A proline on an exposed strand of the target, a DUF3221 domain-containing protein from Longimicrobium sp., sat at the heart of the site, with several side chains of a 63-residue minibinder gathered around it.

Target sequence: MNRMWILLAAALAAGCGMPSAATLPDEAPSIEGTIQQSSAILAGRRILVEATTPVAGREPAAYITVLPGADVLAGSGETVVRASADELVAGARVRVWFTGPVAESLPVQATAGPVLILR

Starting binder: MLTVDLDERDFPSREEMEAALFDIYLLAWLRGEVDASEPGSEFELPLEDGVYPMRFRPAGDRR

This is the structural model for those sequences.
Amino acid sequence: MNRMWILLAAALAAGCGMPSAATLPDEAPSIEGTIQQSSAILAGRRILVEATTPVAGREPAAYITVLPGADVLAGSGETVVRASADELVAGARVRVWFTGPVAESLPVQATAGPVLILR
Amino acid sequence: MLTVDLDERDFPSREEMEAALFDIYLLAWLRGEVDASEPGSEFELPLEDGVYPMRFRPAGDRR
Repeated sequence: MNRMWILLAAALAAGCGMPSAATLPDEAPSIEGTIQQSSAILAGRRILVEATTPVAGREPAAYITVLPGADVLAGSGETVVRASADELVAGARVRVWFTGPVAESLPVQATAGPVLILR
Repeated sequence: MLTVDLDERDFPSREEMEAALFDIYLLAWLRGEVDASEPGSEFELPLEDGVYPMRFRPAGDRR
């Protein structure tokens, strides 16, 4: 196959990513699954998330407090926008990154950092 | 020592009692009254049938 100079064009896309109003952590989510329960509480909203594909060393389910200031985002993985915590309802598919304390109960209890609603 | 005075009859289940304890701890943490980064943060919850430990760990610690 011949000398193709096409390879040089691919290097320029990395420096100027798509700026969005919100970004997600690079790390894997603490849990990914479907909201089973959602209710308003004094500290914000509490959701029960059941993992879609439990992985050894990952939580199979979590009760998660979503504080009023939490970053609630929605999207398909490539692009995300800000969304309302009101969309965190039973049946919604989410990725959650935990922050703050985690209580070692069954299910664990945690507090959400970013929450991504998969649309 | 943080003492939690929860009445089991006020809760329909152990899970709801544990949720109340978590809410108390989270509020203390938000007010700066506890440090969740300290190893071995745990409470002993006295129930009718014994003492139940409930441990708290930082979010980055998955043990």

All structures and outcomes here were computed, so each verdict came from a prediction and none from an assay.

The proline was target P101, covered by Y25, L26 and W29 of the binder's first helix and by A36 in a loop. On the same helix, F22 lay against target A103, Q109 and A110, and E18 made a backbone hydrogen bond to Q109. Along the binder's second strand and the loop after it, R55, R57 and A59 paired backbone to backbone with target E104, V102 and G100, respectively. This design was the initial reference, the best so far, on which candidates were built and against which they were judged.

Candidate 1, with W29V and R57W, was predicted to be a worse binder than the reference. Binder W29 had covered target G100 and P101, while R57 had formed salt bridges with target E59 and E104. The variant could not be placed confidently, so its contacts were unknown. Valine has much less reach than tryptophan, and tryptophan cannot replace arginine's charge; either loss may have mattered.

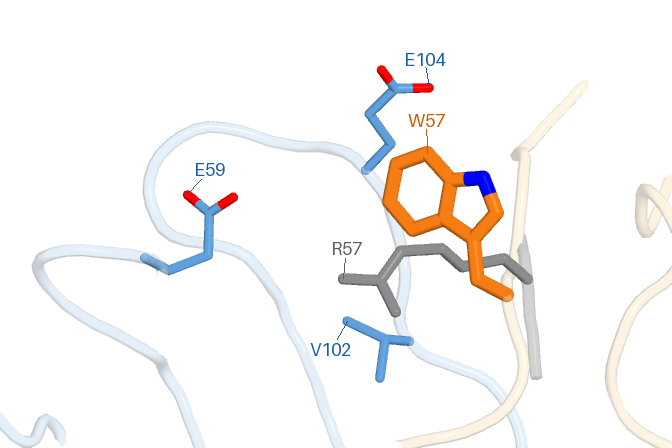
Binder substitution R57W, with the old side chain in gray, the new one in orange, and target E59, V102 and E104 in blue. Dashes in these pictures mark polar contacts in a single prediction; some don't hold up in repeat predictions, and the text doesn't count them.

With F22L in place, candidate 2 plausibly bound the target worse, according to the prediction. The helix's phenylalanine had rested on target A103, Q109 and A110, and with leucine no reliable complex emerged. Since this lone substitution kept the position hydrophobic, the size or flat face of the ring appeared to be important.

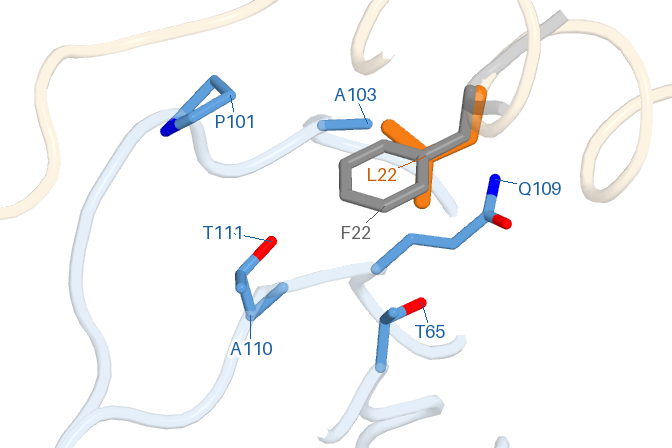
F22L, laid onto the earlier design's pose, near target P101, A103, Q109 and A110.

Against the reference, candidate 3, carrying M54Q and F56V, ranked lower for predicted binding. On the binder's second strand, M54 had only grazed target A103 and Q109, whereas F56 had pressed against A103. The variant had no dependable pose. A more polar residue and a shorter one may have thinned the strand's hydrophobic face, though their effects could not be separated.

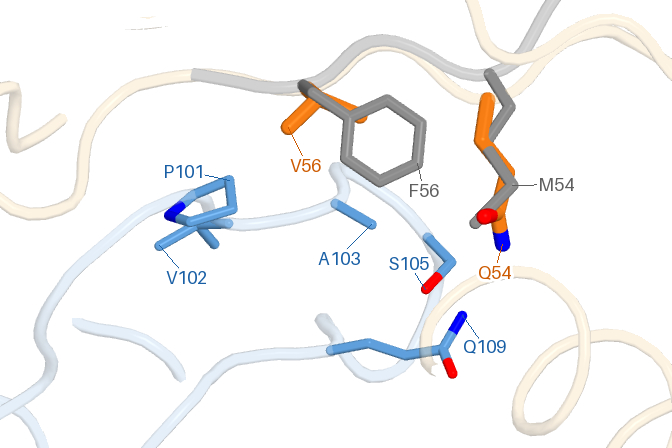
F56V and M54Q with target P101, V102, A103, S105 and Q109.

Candidate 4, F22N with F56M, behaved in the calculation as a compromised binder. Both phenylalanines had met target A103, one from the helix and one from the strand, and their replacement left the docking uncertain. An alanine leaves room for large neighbors, and a small amide and a flexible methionine probably filled that room less well.

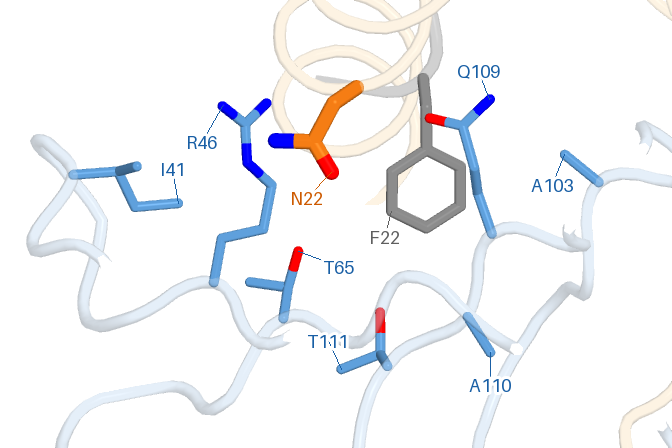
F22N among target residues including R46, T65, A103, Q109 and A110.

Candidate 5 combined W29V, M54L and P58L and was expected to bind less avidly than the reference. Binder W29 had lain over target G100 and P101, while strand residues M54 and P58 had made only glancing contact. No trustworthy arrangement was found. Valine at 29 had now appeared in two setbacks, but always with other substitutions, so its share remained open.

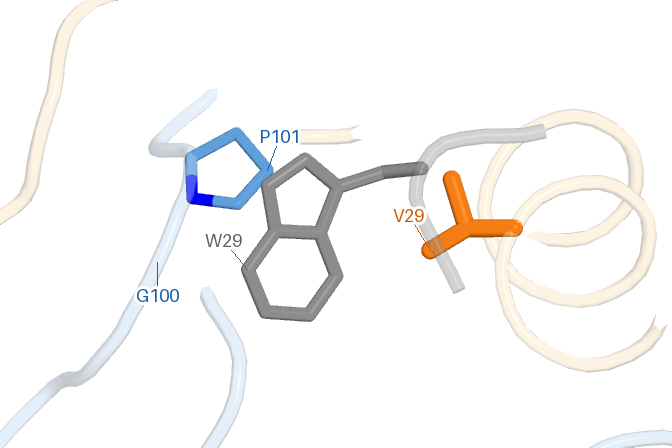
W29V beside target G100 and P101.

Upon F22V, L26A and R57F, in candidate 6, the complex was predicted to form less readily. The helix substitutions shrank side chains that had covered target A103 and P101, and the strand substitution removed the charge that had paired with target E59 and E104. The new contacts could not be read with confidence, and lost packing and lost charge pairing were both reasonable explanations.

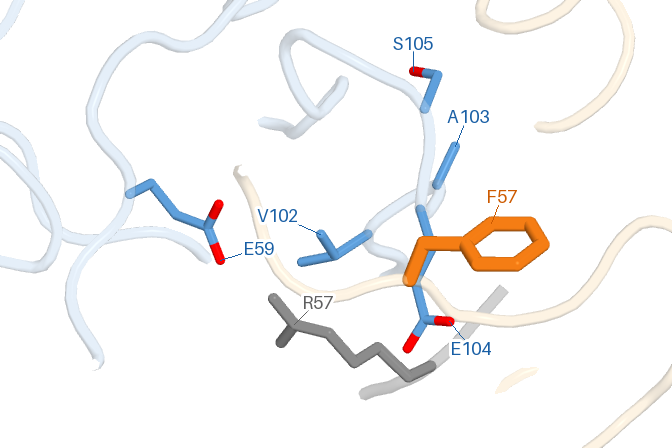
R57F, superimposed on the earlier design's pose, with target E59, V102, A103, E104 and S105.

Candidate 7, with A19Y, F22S and W29Y, was computed to be a poorer binder than the reference. On the helix, A19 had scarcely reached target R46 and Q109, while F22 and W29 had supplied broad aromatic contacts. The variant found no convincing position. Serine's lack of a ring fitted the earlier results at 22, and any effect of tyrosine at 19 or 29 was hidden in the combination.

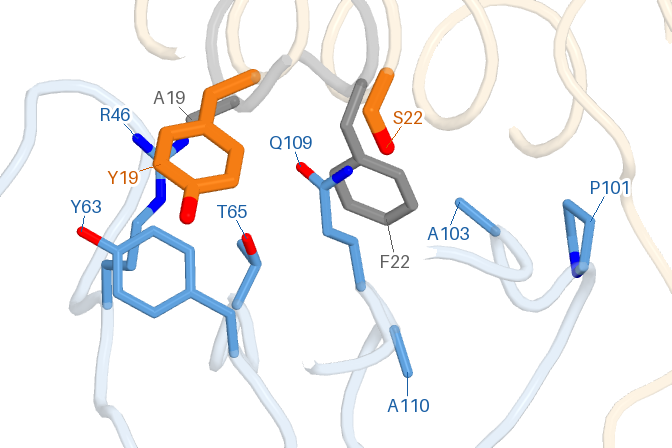
F22S and A19Y near target R46, Y63, A103, Q109 and A110.

With E15R, M54K and A59L in place, candidate 8 plausibly bound worse, as modelled. Binder E15 had brushed target Y63 and L106, and M54 had brushed A103 and Q109. In the loop, A59 had fitted against target F98 and T99 while bonding to the G100 backbone. No reliable pose resulted. Added positive charge may have been unwelcome, or leucine may have crowded the paired backbones.

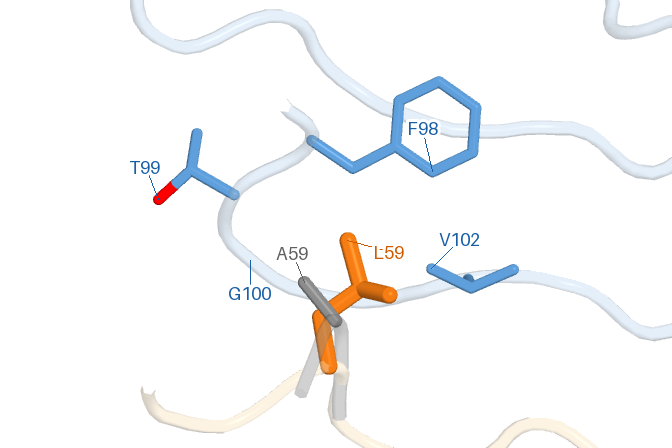
A59L, laid onto the earlier design's pose, beside target F98, T99, G100 and V102.

Compared with the reference, candidate 9, F56L alone, ranked lower for computed binding. The strand's ring had sat on target A103, and the leucine variant could not be docked with confidence. As at position 22, a smaller aliphatic side chain seemed an inadequate substitute, whether for touching the target or for supporting the binder's own fold.

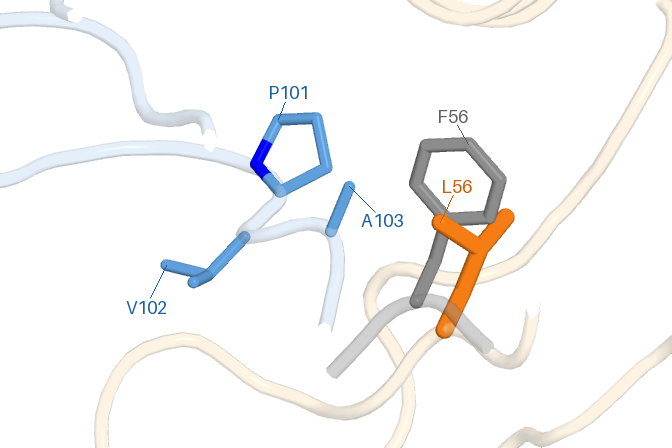
F56L, superimposed on the earlier design's pose, with target P101, V102 and A103.

Candidate 10, A19F, behaved as an improved binder in the prediction. Where alanine had hardly touched target R46 and Q109, phenylalanine reached from the helix to lie against both and against Y63. Elsewhere, binder E15 gained packing and a hydrogen bond with target Y63, and binder D23 gained a salt bridge with target R46. The ring probably filled a vacant patch and settled this end of the helix, since arginine, tyrosine and glutamine all offer flat groups for a ring to rest on. A19F was carried forward in the new reference.

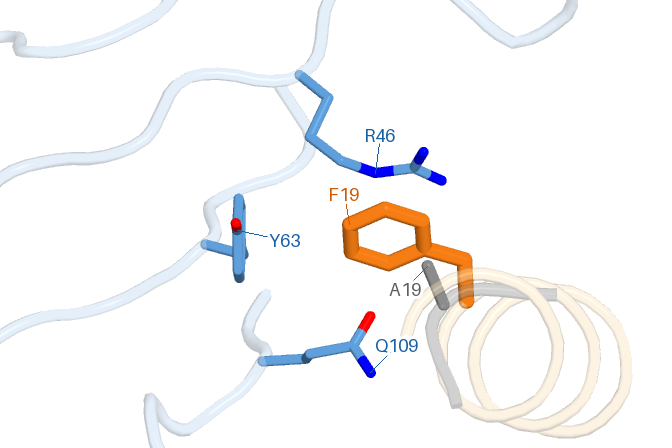
A19F with target R46, Y63 and Q109.

Candidate 11, bearing E18Q, L30F and D61T, was expected to bind less tightly than the reference. Helix position 18 kept its backbone hydrogen bond to target Q109. Binder L30 had lightly touched target L67, whereas F30 held no steady contact, and loop position 61 had none before or after. These small differences did not explain the result.

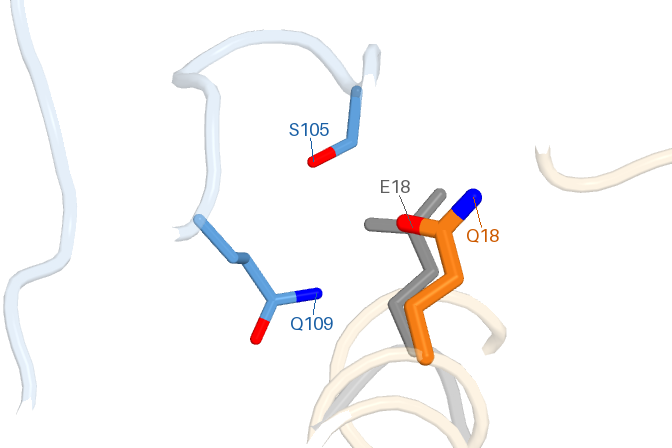
E18Q beside target S105 and Q109.

With F19R and F56Y, in candidate 12, the modelled complex formed less readily. Binder F19 had rested on target R46, Y63 and Q109, and F56 on A103; the variant's placement was uncertain. Arginine at 19 may have been repelled by target R46, and tyrosine may have brought a hydroxyl into nonpolar surroundings. Neither was tested alone.

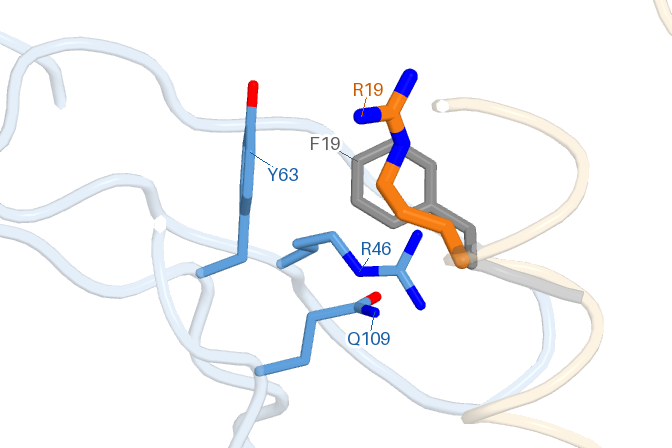
F19R with target R46, Y63 and Q109.

Candidate 13, F56N, was predicted to be a weaker binder than the reference. A short polar side chain replaced the ring on target A103, and no credible pose remained, even with F19 present. Together with F56L, this suggested that the strand needed a large hydrophobic residue here.

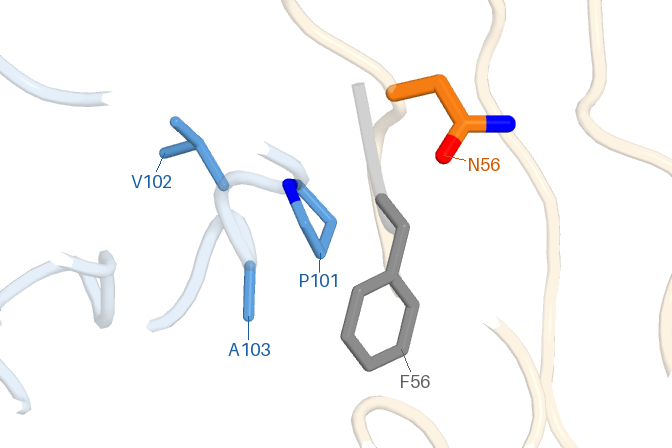
F56N, laid onto the earlier design's pose, near target P101, V102 and A103.

With Y25A and F56W in place, candidate 14 plausibly bound about as well as the reference, by the prediction. Helix position 25 lost its contact with target P101, while W56 lay on P101 instead of A103. Binder L26 shifted from target P101 to T65. The larger ring at 56 may have made up for the missing tyrosine, so the tie did not show that Y25 was dispensable. Neither substitution was kept.

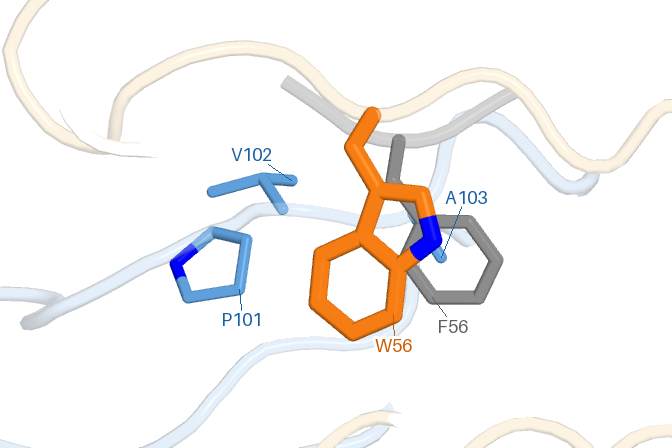
F56W beside target P101, V102 and A103.

Set against the reference, candidate 15, with L27E, A36P and E44P, ranked far higher for predicted binding. Loop residue A36 had touched target P101 in the starting design but no longer did so steadily in the reference. P36 restored that contact, and binder L26 gained packing on target T65. Position 27 on the helix and position 44 on the first strand had no steady target contact in either form. Proline at 36 may have stiffened the loop while setting one nonpolar ring against another, but the other substitutions could have contributed through the fold. All three passed into the new reference.

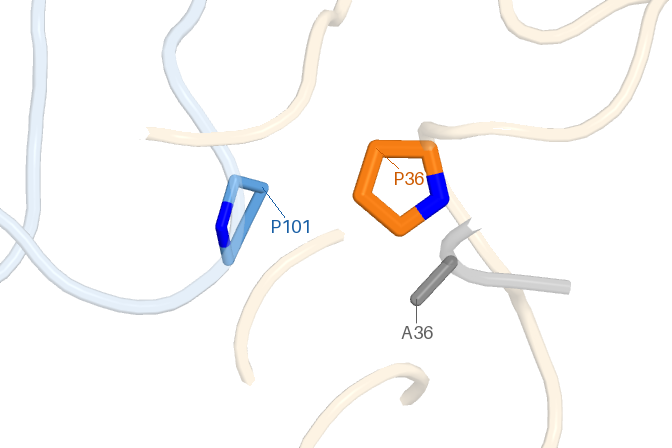
A36P with target P101.

Candidate 16, with F22W, P58K and R62I, behaved computationally as a binder about equivalent to the reference. W22 kept the contacts with target A103, Q109 and A110, extended to P101, V102 and T111, and hydrogen bonded to T65. K58 only skimmed target G100, and I62 removed a positive charge from beside target R58 without making a steady contact. However, binder L26 lost its packing on target P101 and T111, and M54 its packing on A103. The larger ring may simply have taken over surface from its neighbors. The reference stayed unchanged.

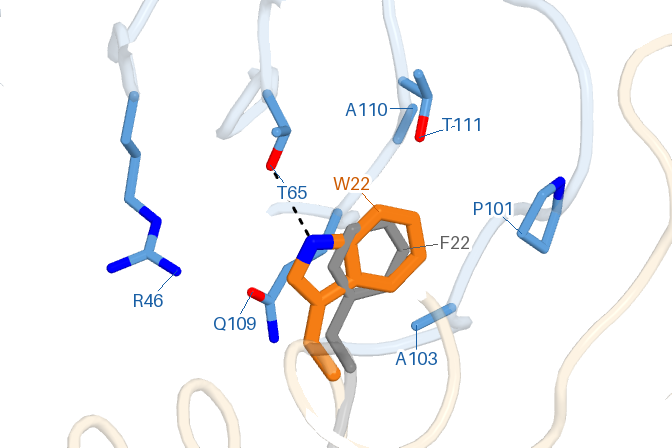
F22W among target residues including T65, P101, A103, Q109, A110 and T111.

Candidate 17, F43I with P53R, was expected to bind more avidly than the reference. These positions, on the binder's first and second strands, made no steady target contact before or after. Binder L26 ceased to pack on target T111, as did R55 on target E104, so the contacts did not account for the gain. An effect on the binder's sheet was possible, since isoleucine favors strands and replacing proline restores a backbone NH. Both substitutions joined the reference.

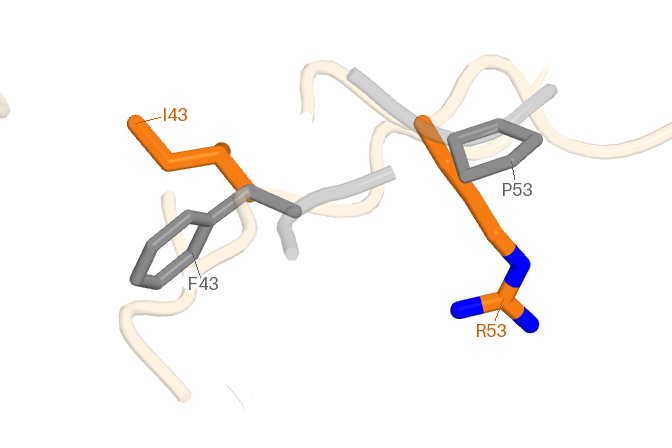
F43I and P53R, with no target residue close enough to be drawn.

Upon L26I, F56M and A59L, in candidate 18, the complex was predicted to form far less readily. I26 still met target P101, and M56 touched P101 and V102 as well as A103. L59 stayed against target F98 and T99 but lost the backbone hydrogen bond to G100, and binder L30 came away from target L67. Leucine's bulk may have pried open the end of the backbone pairing, although the missing ring at 56 or the branching at 26 could also have been costly. Methionine's wider set of contacts did not rescue the combination, and it was dropped.

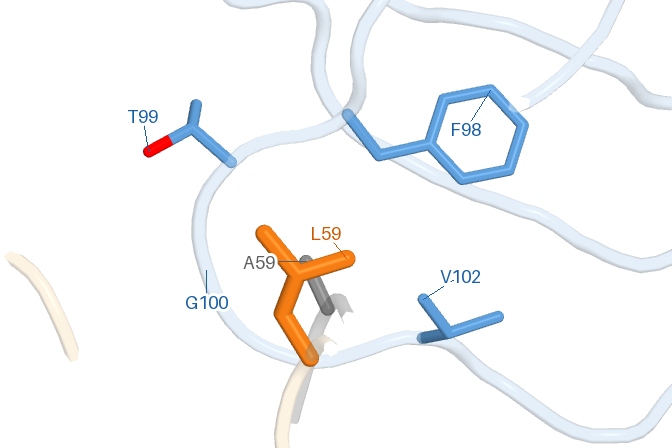
A59L beside target F98, T99, G100 and V102.

The best design overall was candidate 17, which carried A19F, L27E, A36P, F43I, E44P and P53R. It ranked far above the starting design for predicted binding, and its interface was modelled with confidence.

Final binder: MLTVDLDERDFPSREEMEFALFDIYLEAWLRGEVDPSEPGSEIPLPLEDGVYRMRFRPAGDRR

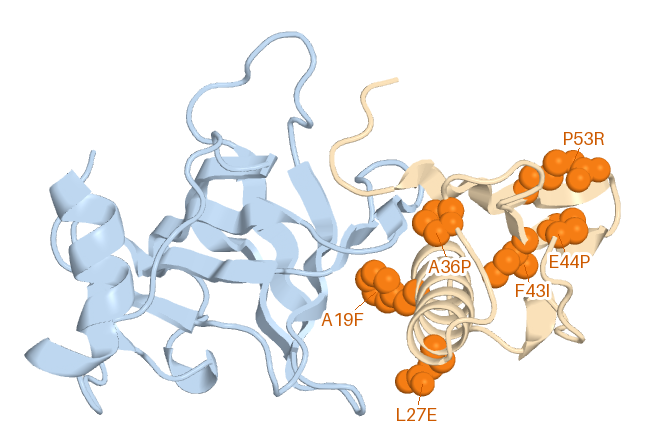
The whole final complex, with the target in pale blue, the binder in pale orange, and side chains that differ from the start as orange spheres.

For this target, the predictions favored large aromatic side chains over the strands bearing A103 and Q109. Single substitutions supported phenylalanine at binder position 19, against target R46, Y63 and Q109, and at 22 and 56, around target A103. Tryptophan was tolerated at 22 and at 56 in combinations that brought no net gain. The favored design enclosed target P101 with Y25, L26, W29 and P36, and set L30 on target L67 and M54 on target A103, although the individual worth of those residues was not isolated.

Beside this packing, the favored design kept the backbones of binder R55, R57 and a small A59 paired with target E104, V102 and G100. Its polar side chains complemented the surface, with R57 reaching target E59 and E104, R63 reaching E104, D23 reaching R46, and E15 bonding to Y63. Substitutions away from the interface, at 43 and 53 together, also helped. The predictions most directly disfavored smaller, nonaromatic residues at 22 and 56. Less certainly, because the evidence came from combinations, they argued against arginine at 19, valine at 29, an aromatic ring in place of the charge at 57, and leucine at 59.